# Substitutions in an antibody Fv against a Paramuricea clavata protein

The target is malignant fibrous histiocytoma-amplified sequence 1 homolog isoform X2 from Paramuricea clavata.

Target sequence, possibly a single domain: MDNHLLKLAQNIPGDWKELAKFLGISDSKIKEIRLNNLTDVVWQAYMMLKHWWTSRHQAAQSWREELRKALCEIDRQDLAQDFTGDVLQTDT

Starting Fv, numbered sequentially along each chain: VH: QVQLQESGPGLVAPSQSLSITCTVSGFSLTSYDVNWVRQPPGKGLEWLGMILSDGLTGYNSALKSRLSISKDNSKSQVFLKMNSLHTDDTARYYCARFLGNPGNYWGQGTTLTVSS VL: DIVLTQSPASLSASVGETVTITCRASGNIGIKLAWYQQKQGKSPQLLVYYASFLADGVPSRFSGSGSGTQYSLKINSLQPEDFGSYYCQHPGSNSITFGGGTKLEIK

A model of the two together, with the target as the first chain:
């Protein structure tokens, strides 16, 4: 999972704050992550994704669907397609 | 295609100021941070500072009092200013985009010689 | 601020040999370490990021390892194009640090 999130982070350096909002991350957490990692925007994105991953609730919606929907909301359908389809592909 | 290109004065007298322009293409300055790095002749790399996509800046603490980084997003240009030049500031100056897909990019660098 | 200490400062080796260059951090930096190659007269080029990930287009004979405070760059089966200088780099919380460099020369 960490490698998947790190690879995604590399593709959203300009988008990660907006993505964070659609993943339900508070503005105060976004600011904290940014200020703690000023020199490395990819690491900012990665820390945001790890925070989302570790704090997400057990919901009926899968983590893939949460992420896919959020990526679509920021007009990153190109990245969203990596999170569609078979659950077996995502759990390995 | 991602490119960065530095342009600067080449030769400057001590106590004067340096102004170097980094012109970028193939990406938006609103999406990526840009860094400045220098390399004195025959020596290693020294990070000078950066400007983030949203305009925040960070500087090498040893040089902070002499450095200013700014940008013009619409012209795709990043500016490095350094005041009170010494001969020790003689170096090749690079702008670079670190980390992100599709990776890491450096300009060719521009040489600054500080000499009377 | 984190200080990166590279060793050795210079290294001579023959084509076909395997070499290892090390980078030690003055404090725990996790996986936040990159490796760069700089050939004579050229700009630096990224080889490895986050300690162990190869940058696009980097041959698999390069590998990075380490975490915490100790990091290594290994080059298997040296090729003529591998000679040059190597630098480690850490993007810290508010500043970026480079190691002092390792010059790899043909024996």
């Amino acid at each position: 999972m960490d490698n998947h999130l790190l690879k995604l982070a590399q593709n959203i350096p300009g988008d990660w704050k907006e993505l964070a909002k659609f993943l339900g991350i508070s503005d105060s957490k976004i600011k904290e992550i940014r200020l703690n990692n000023l020199t490395d925007v990819v690491w900012q994105a990665y820390m945001m994704l790890k925070h989302w991953w570790t704090s997400r609730h057990q919901a009926a919606q899968s983590w893939r669907e949460e992420l896919r929907k959020a990526l679509c909301e920021i007009d990153r359908q190109d990245l969203a397609q990596d999170f569609t389809g078979d659950v077996l592909q995502t759990d390995t | 295609q991602v490119q960065l290109q530095e342009s600067g004065p080449g030769l400057v007298a001590p106590s004067q100021s340096l102004s170097i322009t980094c012109t970028v293409s193939g990406f938006s300055l609103t999406s990526y941070d840009v860094n400045w790095v220098r390399q004195p002749p025959g020596k290693g790399l020294e990070w000078l500072g950066m400007i983030l996509s949203d305009g925040l800046t960070g500087y090498n603490s040893a040089l902070k009092s002499r450095l200013s980084i700014s940008k013009d997003n619409s012209k795709s240009q990043v500016f490095l200013k350094m005041n009170s030049l010494h001969t020790d500031d003689t170096a090749r100056y690079y702008c670079a985009r670190f980390l992100g897909n599709p990776g890491n990019y450096w300009g060719q660098g521009t040489t600054l010689t500080v000499s009377s | 601020d984190i200080v990166l200490t590279q060793s050795p400062a210079s290294l001579s080796a023959s084509v076909g040999e395997t070499v290892t260059i090390t980078c030690r951090a003055s404090g725990n930096i996790g996986i936040k370490l990159a490796w760069y190659q700089q050939k004579q007269g050229k700009s630096p080029q990224l080889l490895v990021y986050y300690a162990s990930f190869l940058a696009d287009g980097v041959p698999s004979r390069f590998s990075g390892s380490g975490s915490g405070t100790q990091y290594s760059l290994k080059i298997n089966s040296l090729q003529p194009e591998d000679f040059g200088s190597y630098y480690c780099q850490h993007p810290g919380s508010n500043s970026i640090t480079f190691g002092g460099g390792t010059k790899l020369e043909i024996k």

All structures and binding outcomes here come from prediction, not measurement.

## Light-chain Y50L

Light-chain Y50L is predicted to impair binding severely. The CDR-L2 tyrosine lies against target L6, D40, V42 and W43 and hydrogen-bonds to D40. With leucine, the complex cannot be modelled reliably, so its contacts are unknown. Losing both the aromatic ring and the hydroxyl plausibly removes an anchor. The starting design stays.

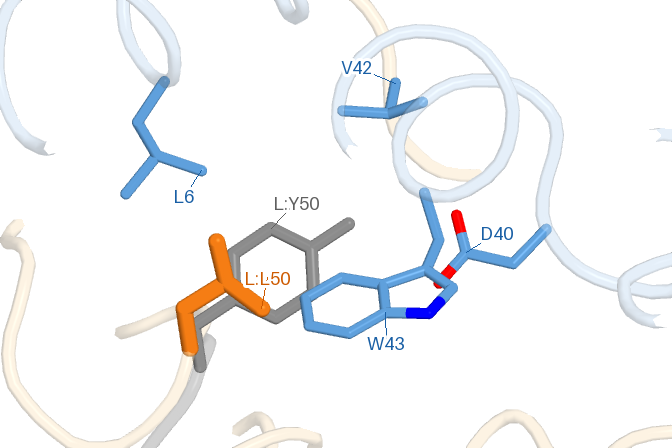
Light-chain Y50L, with the old side chain in gray, the new one in orange, and target L6, D40, V42 and W43 in blue. Here and below, any dashes link polar atoms that lie close in one sampled model; some don't hold up in repeat predictions, and the text doesn't count them.

## Heavy-chain G58L

Heavy-chain G58L is predicted to improve binding. The CDR-H2 glycine has no stable contact with the target, whereas leucine rests against target L38, and heavy-chain L56 now joins it. The gain probably comes from covering this hydrophobic loop residue with a small leucine cluster. This candidate becomes the best design so far.

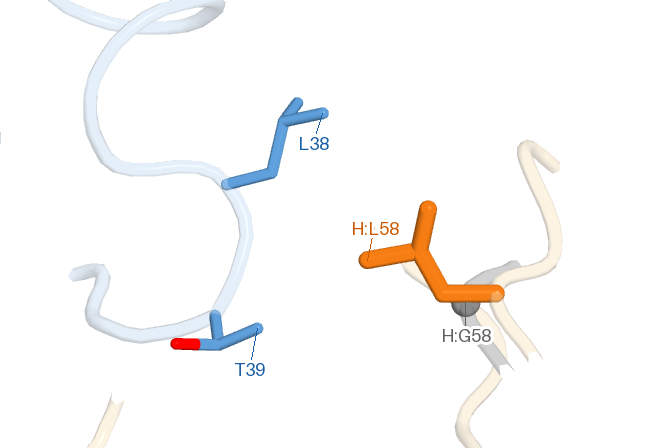
Heavy-chain G58L with target L38 and T39.

## Light-chain K32Q

With light-chain K32Q, the modelled interface improves. The CDR-L1 lysine lies against target D40 and W43 without forming a salt bridge. Glutamine keeps the W43 packing and hydrogen-bonds to D40, suggesting that a well-placed amide suits this spot better than an opposite charge. The substitution is carried forward with heavy-chain G58L.

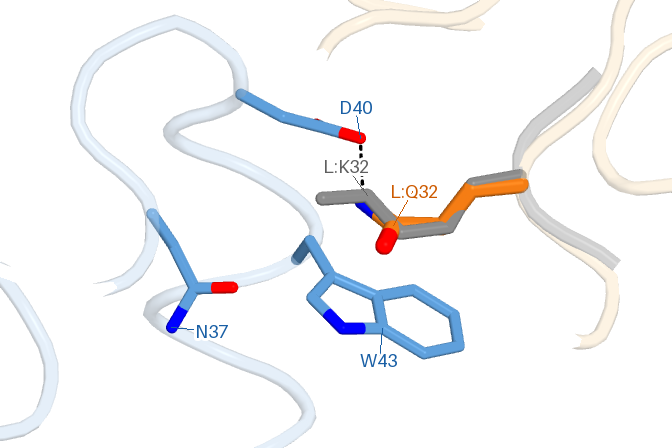
Light-chain K32Q with target N37, D40 and W43.

## Heavy-chain G100S

Heavy-chain G100S is predicted to be tolerated, without a clear gain. Glycine and serine both only graze target V42 from CDR-H3. Elsewhere, light-chain Q32 gains a hydrogen bond to target W43, while light-chain F53 loses contact with target N3. Glycine stays.

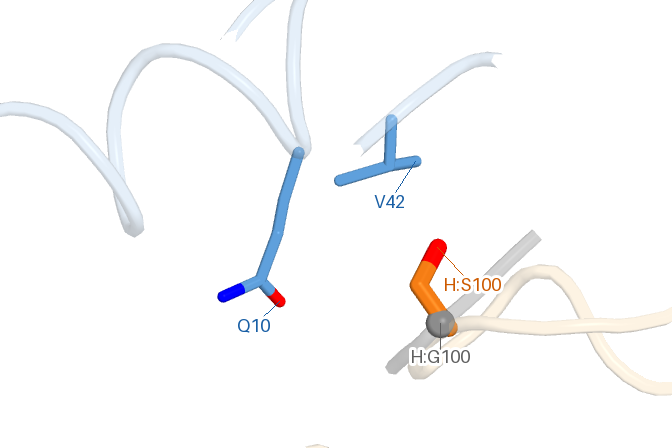
Heavy-chain G100S with target Q10 and V42.

## Light-chain G92D

Light-chain G92D is computed to be neutral. This CDR-L3 position hydrogen-bonds to target T39 through its backbone, which aspartate does just as glycine does. The carboxylate finds no target partner, and the candidate is set aside.

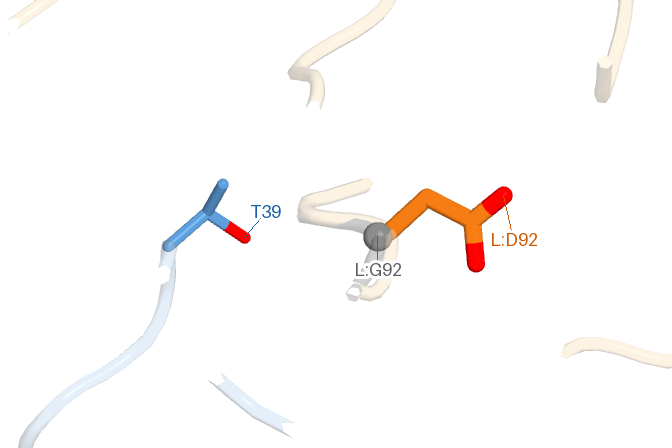
Light-chain G92D with target T39.

## Light-chain G30Y

Predicted binding is about the same with light-chain G30Y. The CDR-L1 glycine makes no consistent contact, and tyrosine, for all its size, only brushes target W43. Light-chain F53 also loses its packing against target N3. The best design so far is unchanged.

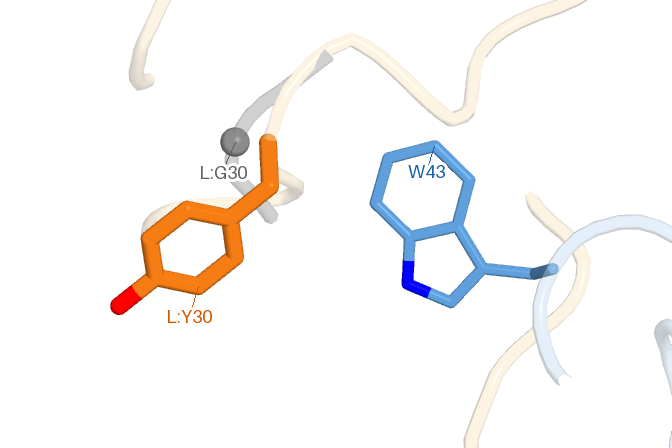
Light-chain G30Y with target W43.

## Light-chain Y50N

The light-chain Y50N candidate is a poorer predicted binder. Asparagine still reaches target L6 and W43 but lacks tyrosine's packing against V42 and its hydrogen bond to D40. Hydrogen bonds from light-chain Q32 to target D40 and from light-chain Y49 to target Q10 also disappear. Since neither leucine nor asparagine can stand in, the site seems to need a broad ring together with a polar tip. Tyrosine stays.

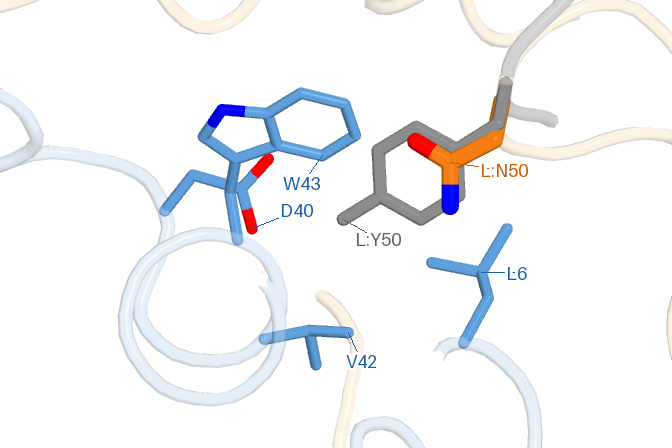
Light-chain Y50N with target L6, D40, V42 and W43.

## Light-chain S93I

Light-chain S93I is predicted to be tolerated but no better. The main-chain hydrogen bond between this CDR-L3 position and target L38 survives, and isoleucine adds packing against target N36. Light-chain P91 gains contact with target T39, while light-chain F53 loses target N3. Added contact does not always bring a net gain, and the substitution is not kept.

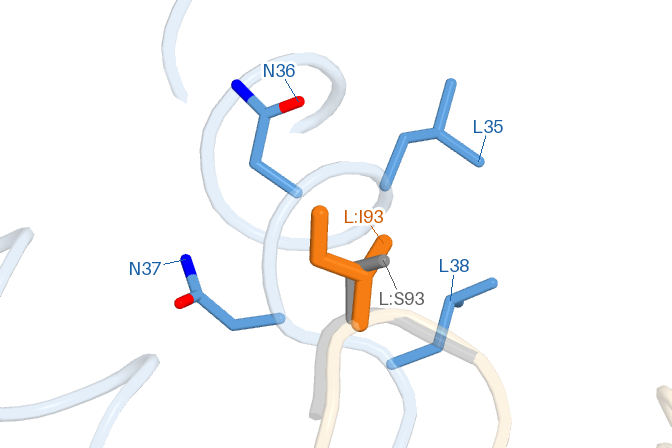
Light-chain S93I with target L35, N36, N37 and L38.

## Heavy-chain D54S

Heavy-chain D54S leaves predicted binding essentially unchanged. The CDR-H2 aspartate forms a salt bridge with target R34, whereas serine has no lasting target contact. Light-chain F53 again parts from target N3. The salt bridge apparently contributes little, perhaps because pairing the charges barely repays the cost of removing their water. Aspartate stays.

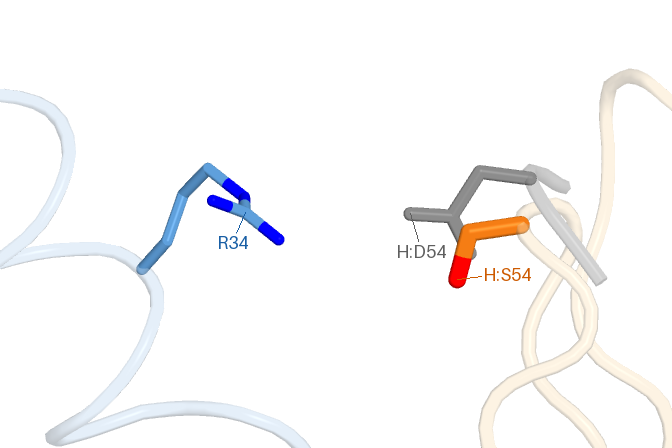
Heavy-chain D54S with target R34.

## Heavy-chain L99W

Heavy-chain L99W is computed to be favorable. Leucine packs against target V41, while tryptophan only skims target D40 and V42, so the new contacts arise mainly elsewhere in CDR-H3. Heavy-chain G100 forms backbone-to-backbone hydrogen bonds with target V41 and V42, and heavy-chain P102 settles against target P13.

Meanwhile, light-chain Y49 loses its hydrogen bond and packing with target Q10, and light-chain F53 loses target N3. The bulky indole may act indirectly, favoring a loop shape whose backbone pairing outweighs these losses. The substitution joins heavy-chain G58L and light-chain K32Q in the best design so far.

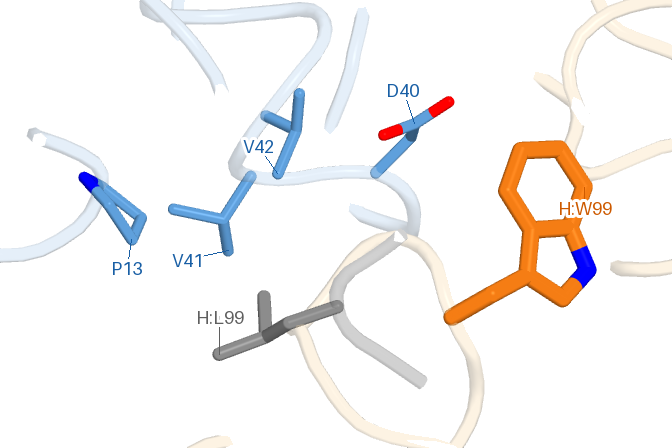
Heavy-chain L99W with target P13, D40, V41 and V42.

## Light-chain P91N

Light-chain P91N gives a comparable predicted binder. The CDR-L3 proline rests against target T39 and D40; asparagine gives up T39 but keeps the D40 packing and adds a hydrogen bond to it. Heavy-chain P102 also reaches target V42, light-chain Y49 regains its hydrogen bond to target Q10, and light-chain F53 meets target K7. The contacts do not explain why these additions bring no advantage. Proline stays.

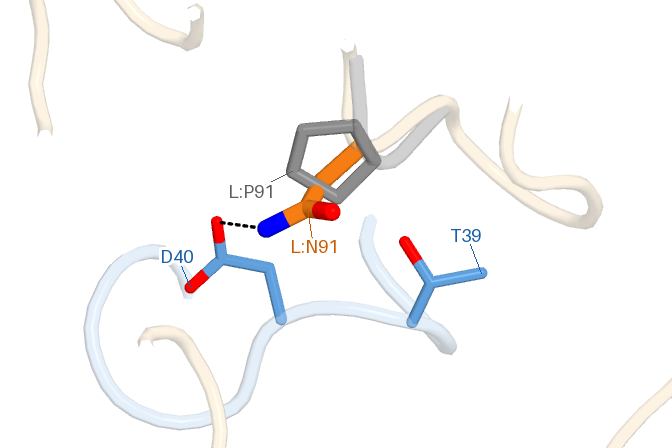
Light-chain P91N with target T39 and D40.

## Light-chain G92D in the heavy-chain W99 background

On the updated design, light-chain G92D is again computed to be neutral. The backbone hydrogen bond to target T39 persists, although neighboring light-chain P91 no longer packs against that residue. Both backgrounds suggest that position 92 works through its main chain. Glycine is retained.

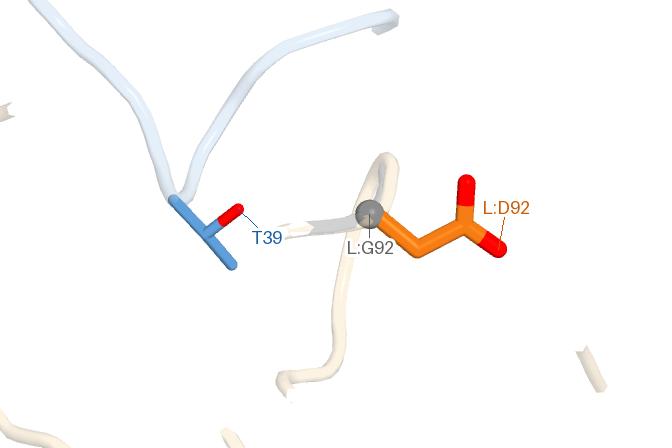
Light-chain G92D beside target T39.

## Light-chain S95T

With light-chain S95T, the modelled interface holds steady. Serine and threonine each make only glancing contact with target T39 from CDR-L3, so the extra methyl group seems to have little to cover. The substitution is not carried forward.

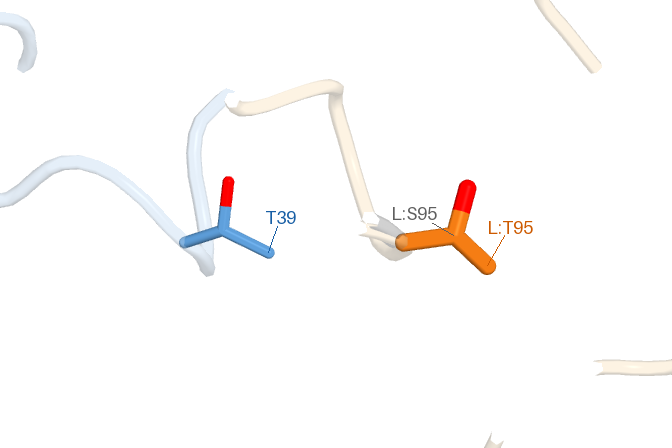
Light-chain S95T with target T39.

## Heavy-chain D33K

Heavy-chain D33K is predicted to be damaging. The CDR-H1 aspartate lightly touches target L38 and V41, while lysine hydrogen-bonds to the L38 backbone. Light-chain P91 loses its packing against target T39, but the same loss is tolerated with light-chain G92D, so the contacts alone do not explain the result. A long, positive side chain may be costly beside these hydrophobic residues. Aspartate stays.

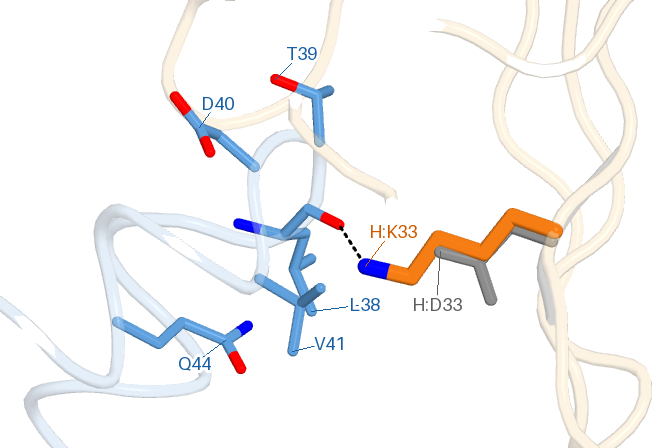
Heavy-chain D33K with target L38, T39, D40, V41 and Q44.

## Light-chain I96R

Light-chain I96R is predicted to be tolerated, with no clear benefit. The CDR-L3 isoleucine packs against target T39; arginine preserves that packing and adds a hydrogen bond to the T39 backbone. The cost of confining a flexible, charged side chain may cancel the new bond. Isoleucine is kept.

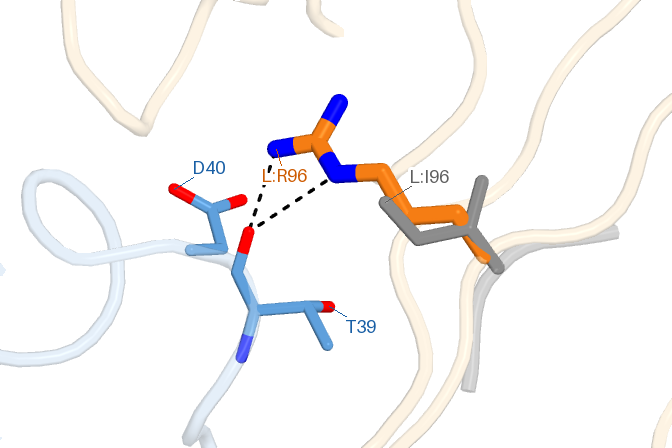
Light-chain I96R with target T39 and D40.

## Heavy-chain G58L+L99W with light-chain K32Q

The best design overall combines heavy-chain G58L+L99W with light-chain K32Q. It is a far better predicted binder than the starting Fv, and its interface is modelled with confidence.

Final sequence: VH: QVQLQESGPGLVAPSQSLSITCTVSGFSLTSYDVNWVRQPPGKGLEWLGMILSDGLTLYNSALKSRLSISKDNSKSQVFLKMNSLHTDDTARYYCARFWGNPGNYWGQGTTLTVSS VL: DIVLTQSPASLSASVGETVTITCRASGNIGIQLAWYQQKQGKSPQLLVYYASFLADGVPSRFSGSGSGTQYSLKINSLQPEDFGSYYCQHPGSNSITFGGGTKLEIK

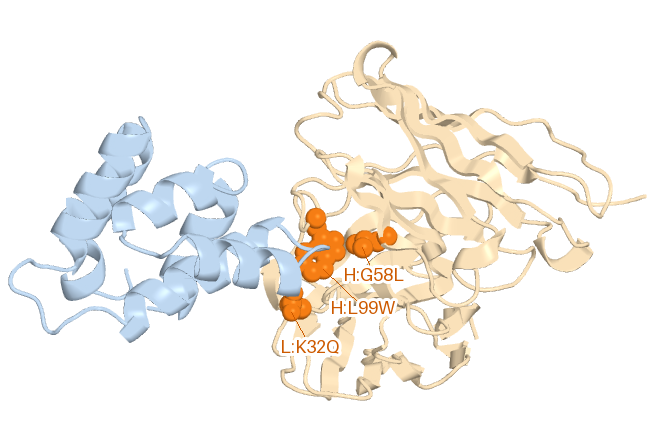
The whole final complex, with the target in pale blue, the binder in pale orange, and side chains that differ from the start as orange spheres.

## What this target wants from a binder

The predictions favor a binder built around the target stretch from L38 to W43, where a loop runs into a helix. Tyrosine is preferred at light-chain 50, spanning target L6, V42 and W43 while hydrogen-bonding to D40. Beside it, glutamine at light-chain 32 offers a neutral amide that bonds to target D40 and W43 in the final model, and light-chain I31 adds packing against W43.

Along the loop, the models favor hydrophobic cover: heavy-chain L56 and L58 lie against target L38. Heavy-chain M50 and light-chain P91 and I96 surround target T39, though the latter two accept polar replacements. Backbone hydrogen bonds link light-chain G92 and S93 to target T39 and L38, and heavy-chain G100 to target V41 and V42. Tryptophan at heavy-chain 99 is favored, probably because it supports that last pairing.

The predictions argue against replacing light-chain Y50 with leucine or asparagine, and against lysine at heavy-chain 33. They show little benefit from the larger side chains tried at glancing or backbone-mediated contacts, and little dependence on the salt bridge to target R34.